Editing a minibinder against a WbqC family protein

Target, a WbqC family protein from the DPANN group: MKITIHQPNFLPYLGFFDKCDYADILVLYDSTQFKKNDYQNRNKIKGKDGWFWLTVPVNYNFSDAINEVKIDNSKEWKKDHIRSLETCYSGSKYFNRYFPKIREIYEKNWSFISNFNIGLIRFVLNELGIKCKVVLSSELKIKNNGTEALIEICKKLKSAGYVSGKDGKKYLEIKSFKKEGLAIEFQKYQHPEYNQKFGEFKPYMCILDLLFNEGPNSLKVIRDGRYYESEC

Starting binder, 83 residues: QRYRELSPEQIQALQQFLERVLGDEDYEDFDNYDQDELADALLNLSSRYYNSEYYEDEVDLSEEDRDTLEYFARALGIQPYYF

Computed backbone of the complex, before any changes:
């Protein structure tokens, strides 16, 4: 049994979902620090003039955990997002397949960014047919940081291995994983091209760009980019 | 705030460091940043280096610049790594 661990980002890109499909358990690290101008409250969508940010407005204090960050509902962000998605994707082959349910998710009452993001992640996992179990780090009462936090999570879930993003080699203490009898694999995702509207292909768009354009073929596209190394 | 206050000399050094290694539409005019904004920018720089899979134009830090990032993170009392 393998786990992957990731912040509950807003509409993550293909490589996030490849890790979810490759692992047996996704741990959403909602108890770690929120990072401004990262991917917790914004991601990229593609329009006719190139890509732009789709941003959920938030209120936070420095060092807040992701699960403590509130959405700024004084702003009409739901309406703005829905209009942007319609403008960018209403011409995409599979827009009508997914957009009504996405609208329903947006129209619910959301106070915290993490709950909204998790709701969208669960929807996308279901539509892709990815069967990984989803667990929140906040439910695990993690006490450590860095490599030790990841090892703690693995041990609490009785995992045999950890599936890391490519940059884990830069900061993870691999010897500590081996000492605990944990295998570690590193993703080296090779971003696939797919049918995409509006001219030249732009990689690293949010997952909806794939879903709206490739529909039921989306999981195959994700897997076409798959590459993992079992050591540094 | 849970982190340590930097000296005026440390603030100036942090501003100069971020100006050199982190600059785009999200991050400019560091002279006008308060300490919280500088700490947020430092964490963003850390994310670009330690979690580059989301960044098309990843940041490449020299060993010296990585040490500087970790020095300021320690001085602020914050974790520099992606997790």
């Amino acid at each position: 049994m393998k786990i992957t661990i990731h912040q509950p980002n807003f509409l993550p890109y293909l490589g996030f979902f490849d890790k979810c499909d490759y692992a047996d358990i996704l741990v959403l690290y909602d108890s770690t620090q929120f990072k401004k101008n990262d991917y917790q409250n914004r991601n990229k969508i593609k329009g006719k003039d190139g890509w732009f940010w789709l941003t959920v407005p938030v209120n936070y204090n420095f060092s807040d955990a992701i699960n403590e960050v509130k959405i700024d509902n004084s702003k009409e962000w739901k309406k703005d997002h829905i209009r942007s998605l319609e403008t960018c994707y209403s011409g995409s082959k599979y827009f009508n397949r997914y957009f009504p349910k996405i609208r329903e998710i947006y129209e619910k009452n959301w106070s915290f960014i993490s709950n909204f993001n998790i709701g969208l992640i669960r929807f996308v996992l279901n539509e892709l047919g990815i069967k990984c179990k989803v667990v929140l780090s906040s439910e695990l009462k993690i006490k450590n940081n860095g490599t030790e936090a990841l090892i703690e999570i693995c041990k609490k879930l009785k995992s045999a291995g950890y599936v890391s993003g490519k940059d884990g080699k830069k900061y993870l203490e691999i010897k500590s994983f081996k000492k605990e009898g944990l295998a570690i694999e590193f993703q080296k995702y090779q971003h696939p091209e797919y049918n995409q509207k509006f001219g030249e292909f732009k990689p690293y768009m949010c997952i909806l760009d794939l879903l709206f354009n490739e529909g039921p073929n989306s999981l195959k596209v994700i897997r076409d980019g798959r590459y993992y190394e079992s050591e540094c | 705030q849970r982190y340590r206050e930097l000296s005026p000399e440390q603030i100036q050094a942090l501003q100069q460091f971020l100006e050199r290694v982190l600059g785009d539409e999200d991050y400019e005019d560091f002279d006008n940043y308060d300490q919280d904004e500088l700490a947020d920018a430092l964490l963003n720089l850390s994310s670009r280096y330690y979690n580059s899979e989301y960044y098309e134009d990843e940041v490449d830090l020299s060993e010296e610049d990585r040490d500087t990032l970790e020095y300021f993170a320690r001085a602020l009392g914050i974790q520099p790594y992606y997790f």

The site combined aromatic target residues (Y13, Y39, F62, Y171, Y204) with charged, polar loops around K35 to D38 and K166 to K170. The binder met it mainly through its second helix, the following loop and its C-terminal tail. All structures and binding changes here were computed by a model that rated predicted interfaces; none was measured.

1. The first round tried Y3N and D26A. Binder Y3 had rested on target F62, while D26 had touched target N37 and paired with R42. The edits were expected to hurt. Neither replacement held a contact, so losing the ring, the salt bridge or both probably mattered.

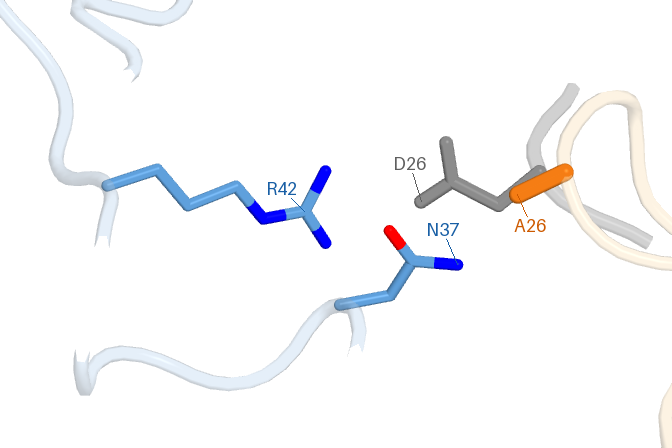
D26A near target N37 and R42, with the old side chain gray, the new one orange and target residues blue. These views use one predicted model apiece and draw its polar contacts as dashes; a bond that most other predictions lack is treated as absent in the text.

2. S52Y, E53L and Y55H replaced hydrogen bonders to target D167, H6 and D38, respectively; E53 had also paired with target K19. The variant ranked lower. Y52 and L53 both reached target Y13, and H55 met Y204, but the binder moved, and the added packing apparently could not offset lost polar contacts.

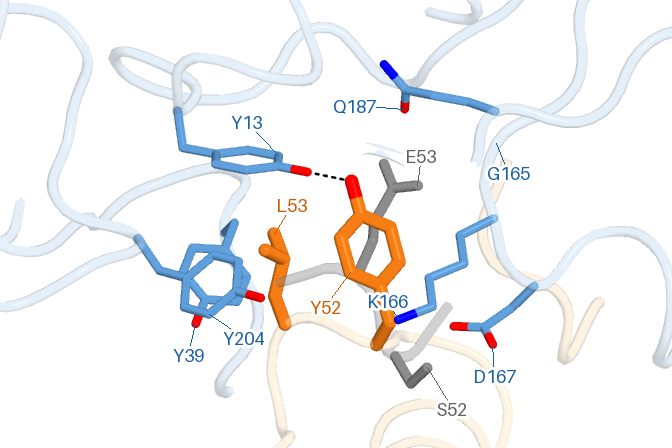
E53L and S52Y with target Y13, Y39, D167 and Y204.

3. Next came D40E and E56K. D40 had lain against target K36 and F62 and hydrogen-bonded to Y60, while E56 had touched target Y204. Affinity was expected to fall. E40 only grazed K36 and Y60, and K56 found no partner. Glutamate may have been too long for that spot on the helix.

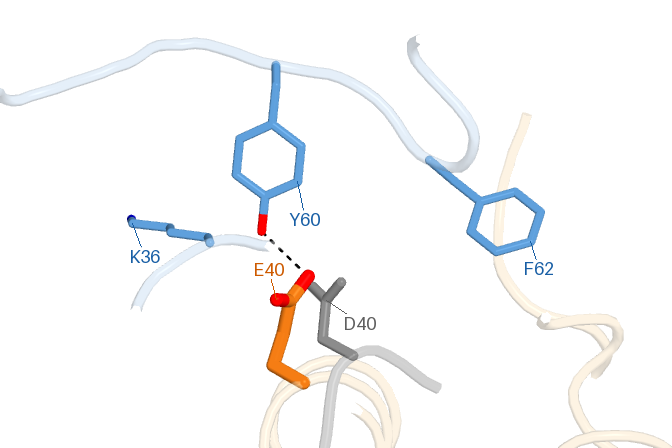
D40E beside target K36, Y60 and F62.

4. R2T and Q79E changed residues that had only brushed the target, R2 at S63 and Q79 at N145 and G146. The pair ranked higher and became the running best. In a shifted pose, E79 leaned on target K35 and made backbone hydrogen bonds to Q33 and K35, while binder D40 paired with target K36. An acid plausibly suited this lysine-bearing loop, though neither edit was tested alone.

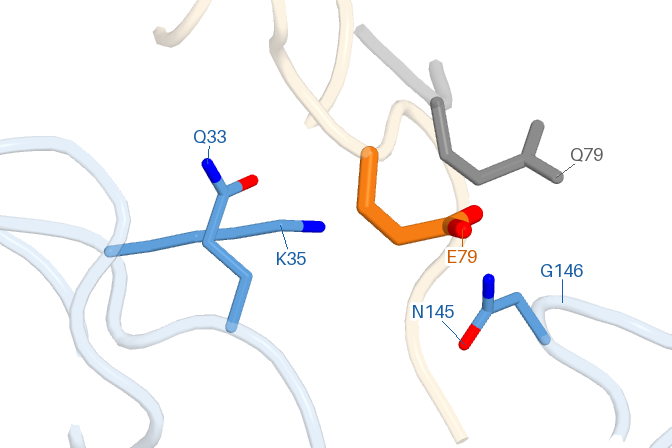
Q79E among target Q33, K35, N145 and G146.

5. V21N altered a first-helix residue without lasting target contacts, and S52P replaced a serine hydrogen-bonded to target K166 and D167. They were predicted to destabilize the complex. N21 touched nothing and P52 just skimmed K166. Proline has neither a hydroxyl nor a backbone NH, which probably cost the loop its hold in this setting.

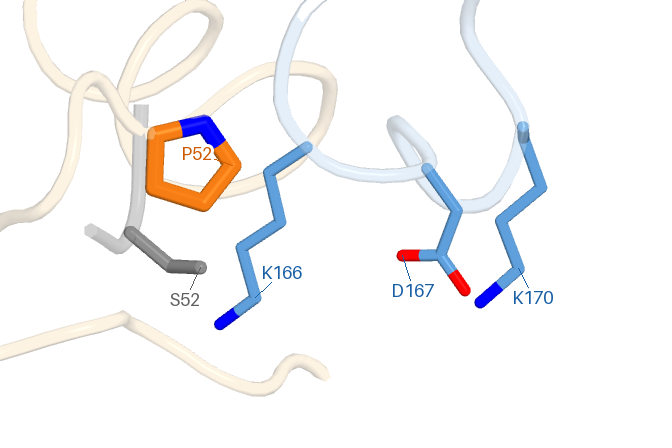
S52P near target K166, D167 and K170.

6. This round combined S52P with T2R, undoing a threonine that grazed target F62, and S62D, away from the interface. It ranked below the running best. P52 made only glancing contacts, and neighboring binder N51 and E53 lost their hydrogen bonds, suggesting a disturbed loop.

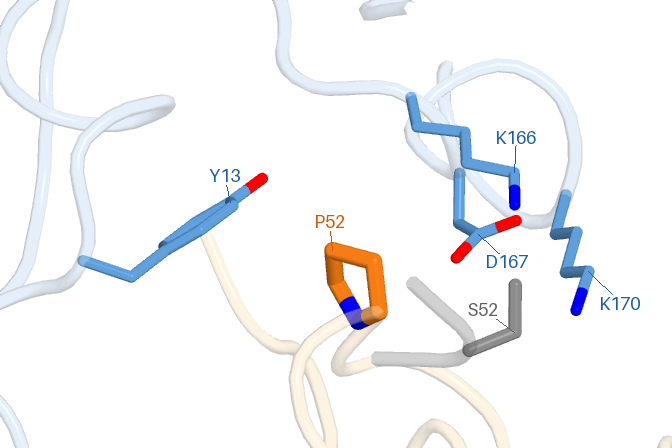
S52P with target Y13, K166, D167 and K170.

7. T2R and S52P were then tried without S62D, replacing the same threonine and hydrogen-bonding serine. These too were expected to hurt. R2 touched target S63 and P52 rested on D167, but the same loop bonds vanished. S62D was therefore not needed for a setback.

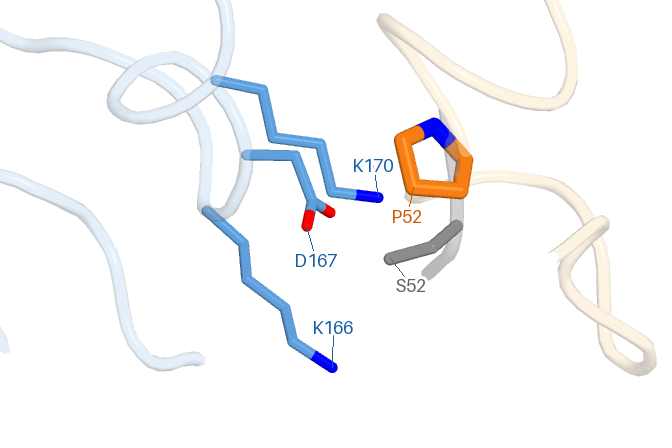
S52P beside target K166, D167 and K170.

8. Y54V and I78N replaced a ring lying against target Y13 and Y39 and an isoleucine against F62. Predicted affinity dropped. Both new residues kept those partners and added a hydrogen bond, so their own contacts explained little. The binder did shift, losing E79's packing with target K35.

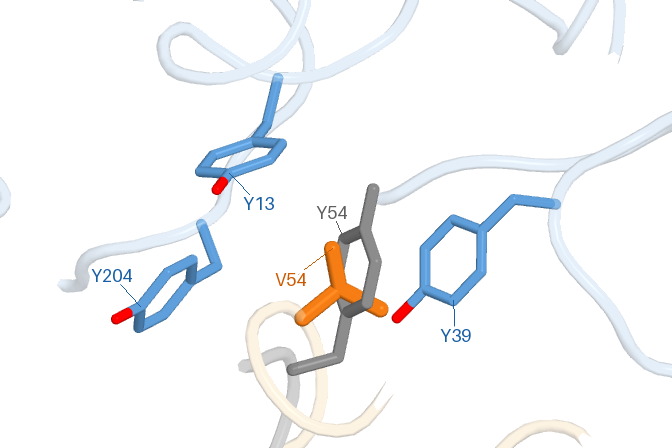
Y54V near target Y13, Y39 and Y204.

9. E53L came with G77L. E53 had hydrogen-bonded to target Y13, and G77's backbone to target Q33. The variant ranked far lower. L53 still touched Y13, but both bonds disappeared. Leucine may also have resisted a backbone shape that glycine allowed.

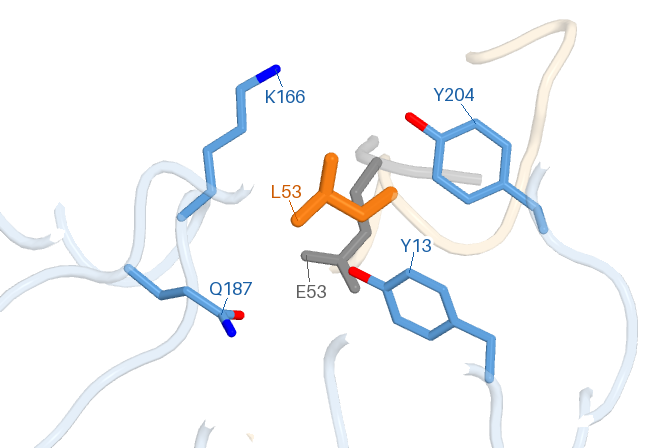
E53L with target Y13, K166 and Y204.

10. T2F and Y3W enlarged two residues beside target F62, and N51R replaced one whose backbone bonded to target D167. The trio was predicted to destabilize the complex. Neither ring found a partner. R51 paired with target D38, but binder S52 lost its bonds to D167, probably a poor trade.

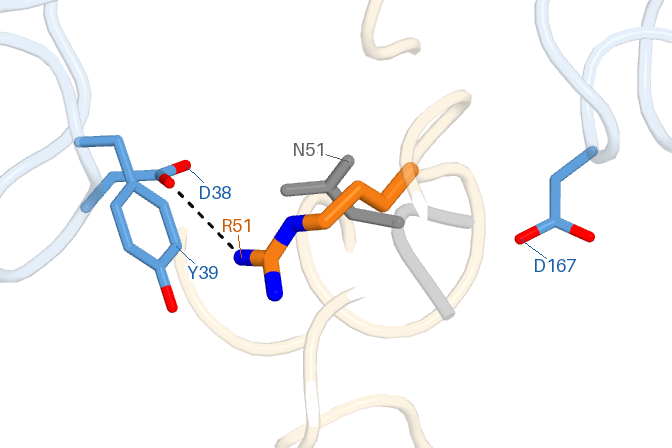
N51R among target D38, Y39 and D167.

11. Y3A and L76A trimmed side chains that had touched target F62, the leucine only lightly. Expected affinity declined. A3 still reached F62, A76 did not, and the binder moved. Less hydrophobic bulk may have loosened this corner.

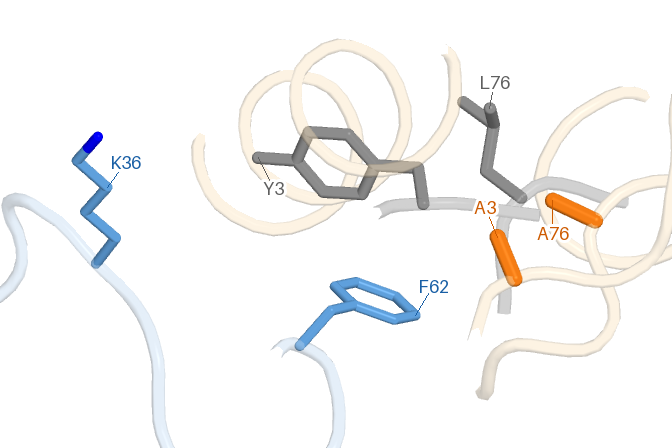
Y3A and L76A near target K36 and F62.

12. E53I removed the hydrogen bond to target Y13, and P80D replaced a tail proline that skimmed target K35. This was expected to hurt badly. The binder could not be placed reliably, so no contacts could explain it.

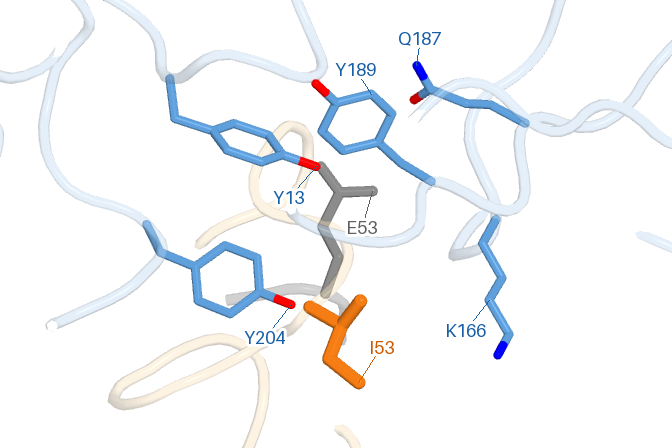
E53I with target Y13, K166 and Y204.

13. Y3R replaced the ring on target F62, and F83L the terminal ring nestled among target Q7, Y29, G146, L150 and Y171. The design ranked lower. R3 had no partner, and L83 kept only a backbone bond to Q7. Leucine seemed too small to fill the pocket.

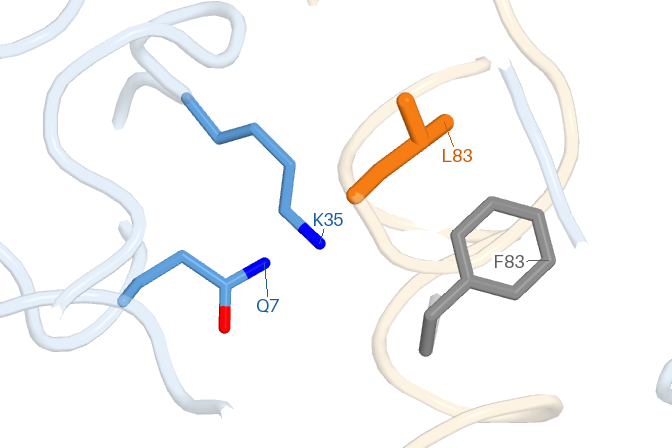
F83L near target Q7 and K35, with the old binder laid onto the new pose.

14. E53I returned with F83W, changing the partner of target Y13 and that same pocket ring. Predicted affinity was about unchanged, and the running best stayed. I53 lay against target Y13 and Y204, while W83 kept the pocket contacts, reached target T147 and hydrogen-bonded to T32. Either both edits were tolerated or a gain masked a loss. The result also cast suspicion on P80D in round 12.

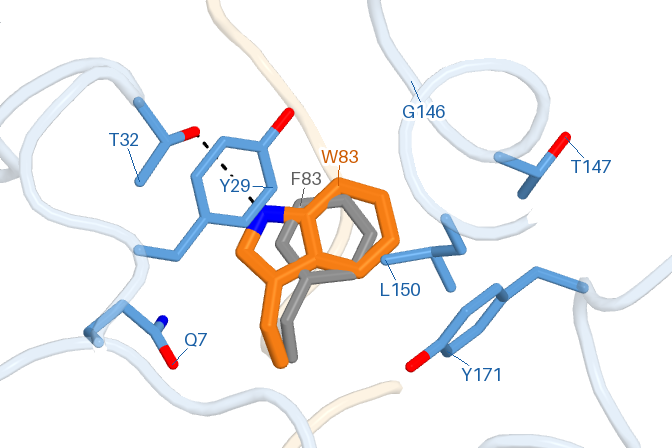
F83W among target Y29, T32, L150 and Y171.

15. E53N and E79A removed acids that had touched target Y13 and K35, respectively. The predicted destabilization was large. N53 kept the hydrogen bond and A79 the backbone bonds, but both lost their packing, and binder F83 parted from target Q7. Side-chain reach or charge may have mattered beyond those bonds.

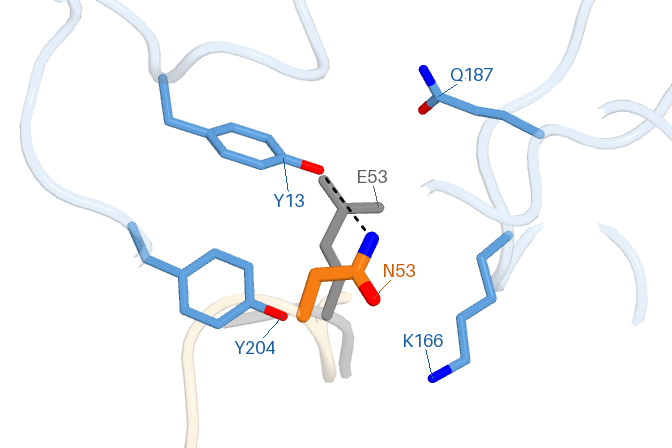
E53N near target Y13, K166 and Y204.

16. Y3Q, Y50H and E58R went in together. Y3 had touched target F62, Y50 had lain against target K170 and Y171, and E58 had paired with target K166. The set was expected to enhance affinity and became the running best. Q3 made no contact, but the binder resettled with Q1 and T2 on F62 and D26 again paired with target R42. H50 bonded to K170 through its backbone, while R58 sat near that lysine's like charge. The new seating probably outweighed the repulsion, though no single edit could be credited.

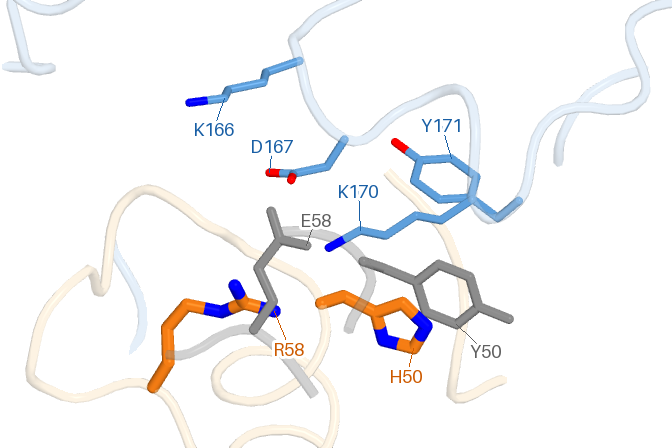
Y50H and E58R with target K166, D167, K170 and Y171.

17. V21N and S52P, the pair from round 5, were applied to this new background, where V21 still had no partner and S52 bonded to target D167. This time they ranked higher and were kept. N21 stayed off the target, P52 rested against D167, H50 formed a backbone-to-backbone bond with it, and R58 gained a salt bridge to it. With histidine and arginine available to hold D167, the serine may have become dispensable.

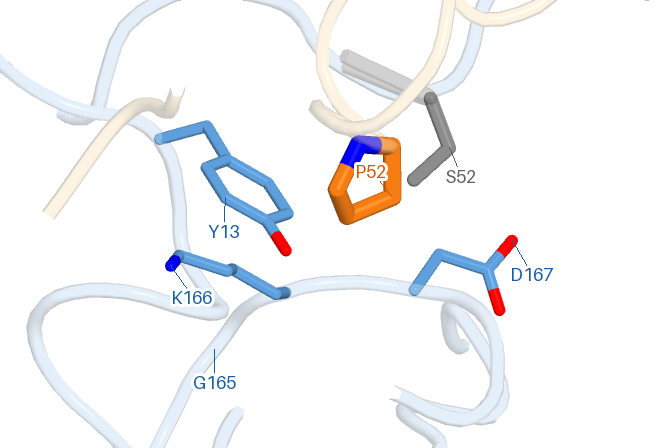
S52P near target Y13, G165, K166 and D167.

The round 17 design was best overall, carrying R2T, Y3Q, V21N, Y50H, S52P, E58R and Q79E. It ranked far above the start, with a confidently predicted interface.

Final binder: QTQRELSPEQIQALQQFLERNLGDEDYEDFDNYDQDELADALLNLSSRYHNPEYYEDRVDLSEEDRDTLEYFARALGIEPYYF

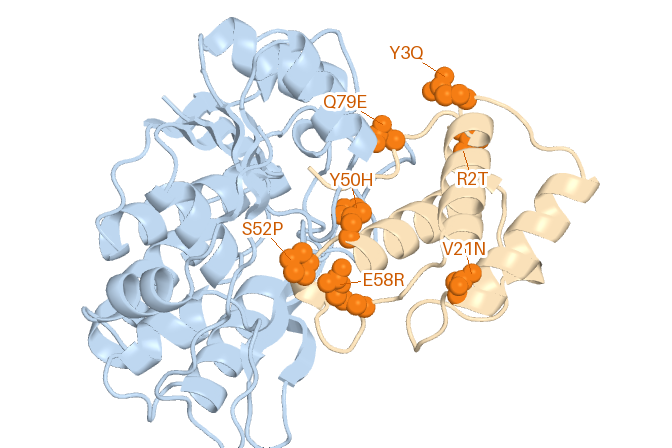
The whole final complex, with the target pale blue, the binder pale orange and changed side chains as orange spheres.

For this target, the predictions favored a large aromatic at binder position 83, beside target Y29 and L150. They favored covering target F62 with the binder's N-terminus, second helix and I78, and meeting the target's K36 to R42 stretch with polar groups at D26, Y27, D40, N44 and S47. Binder E53 and Y54 sat against the target's tyrosine patch, and the better designs kept glutamate at both 53 and 79. Target D167 was best served by H50, P52 and R58 together.

The predictions argued against shrinking position 83, lengthening D40, disturbing G77 or P80, and using proline at 52 without other partners for D167. Because the edits came in groups, these preferences remain inferences tied to the surrounding sequence.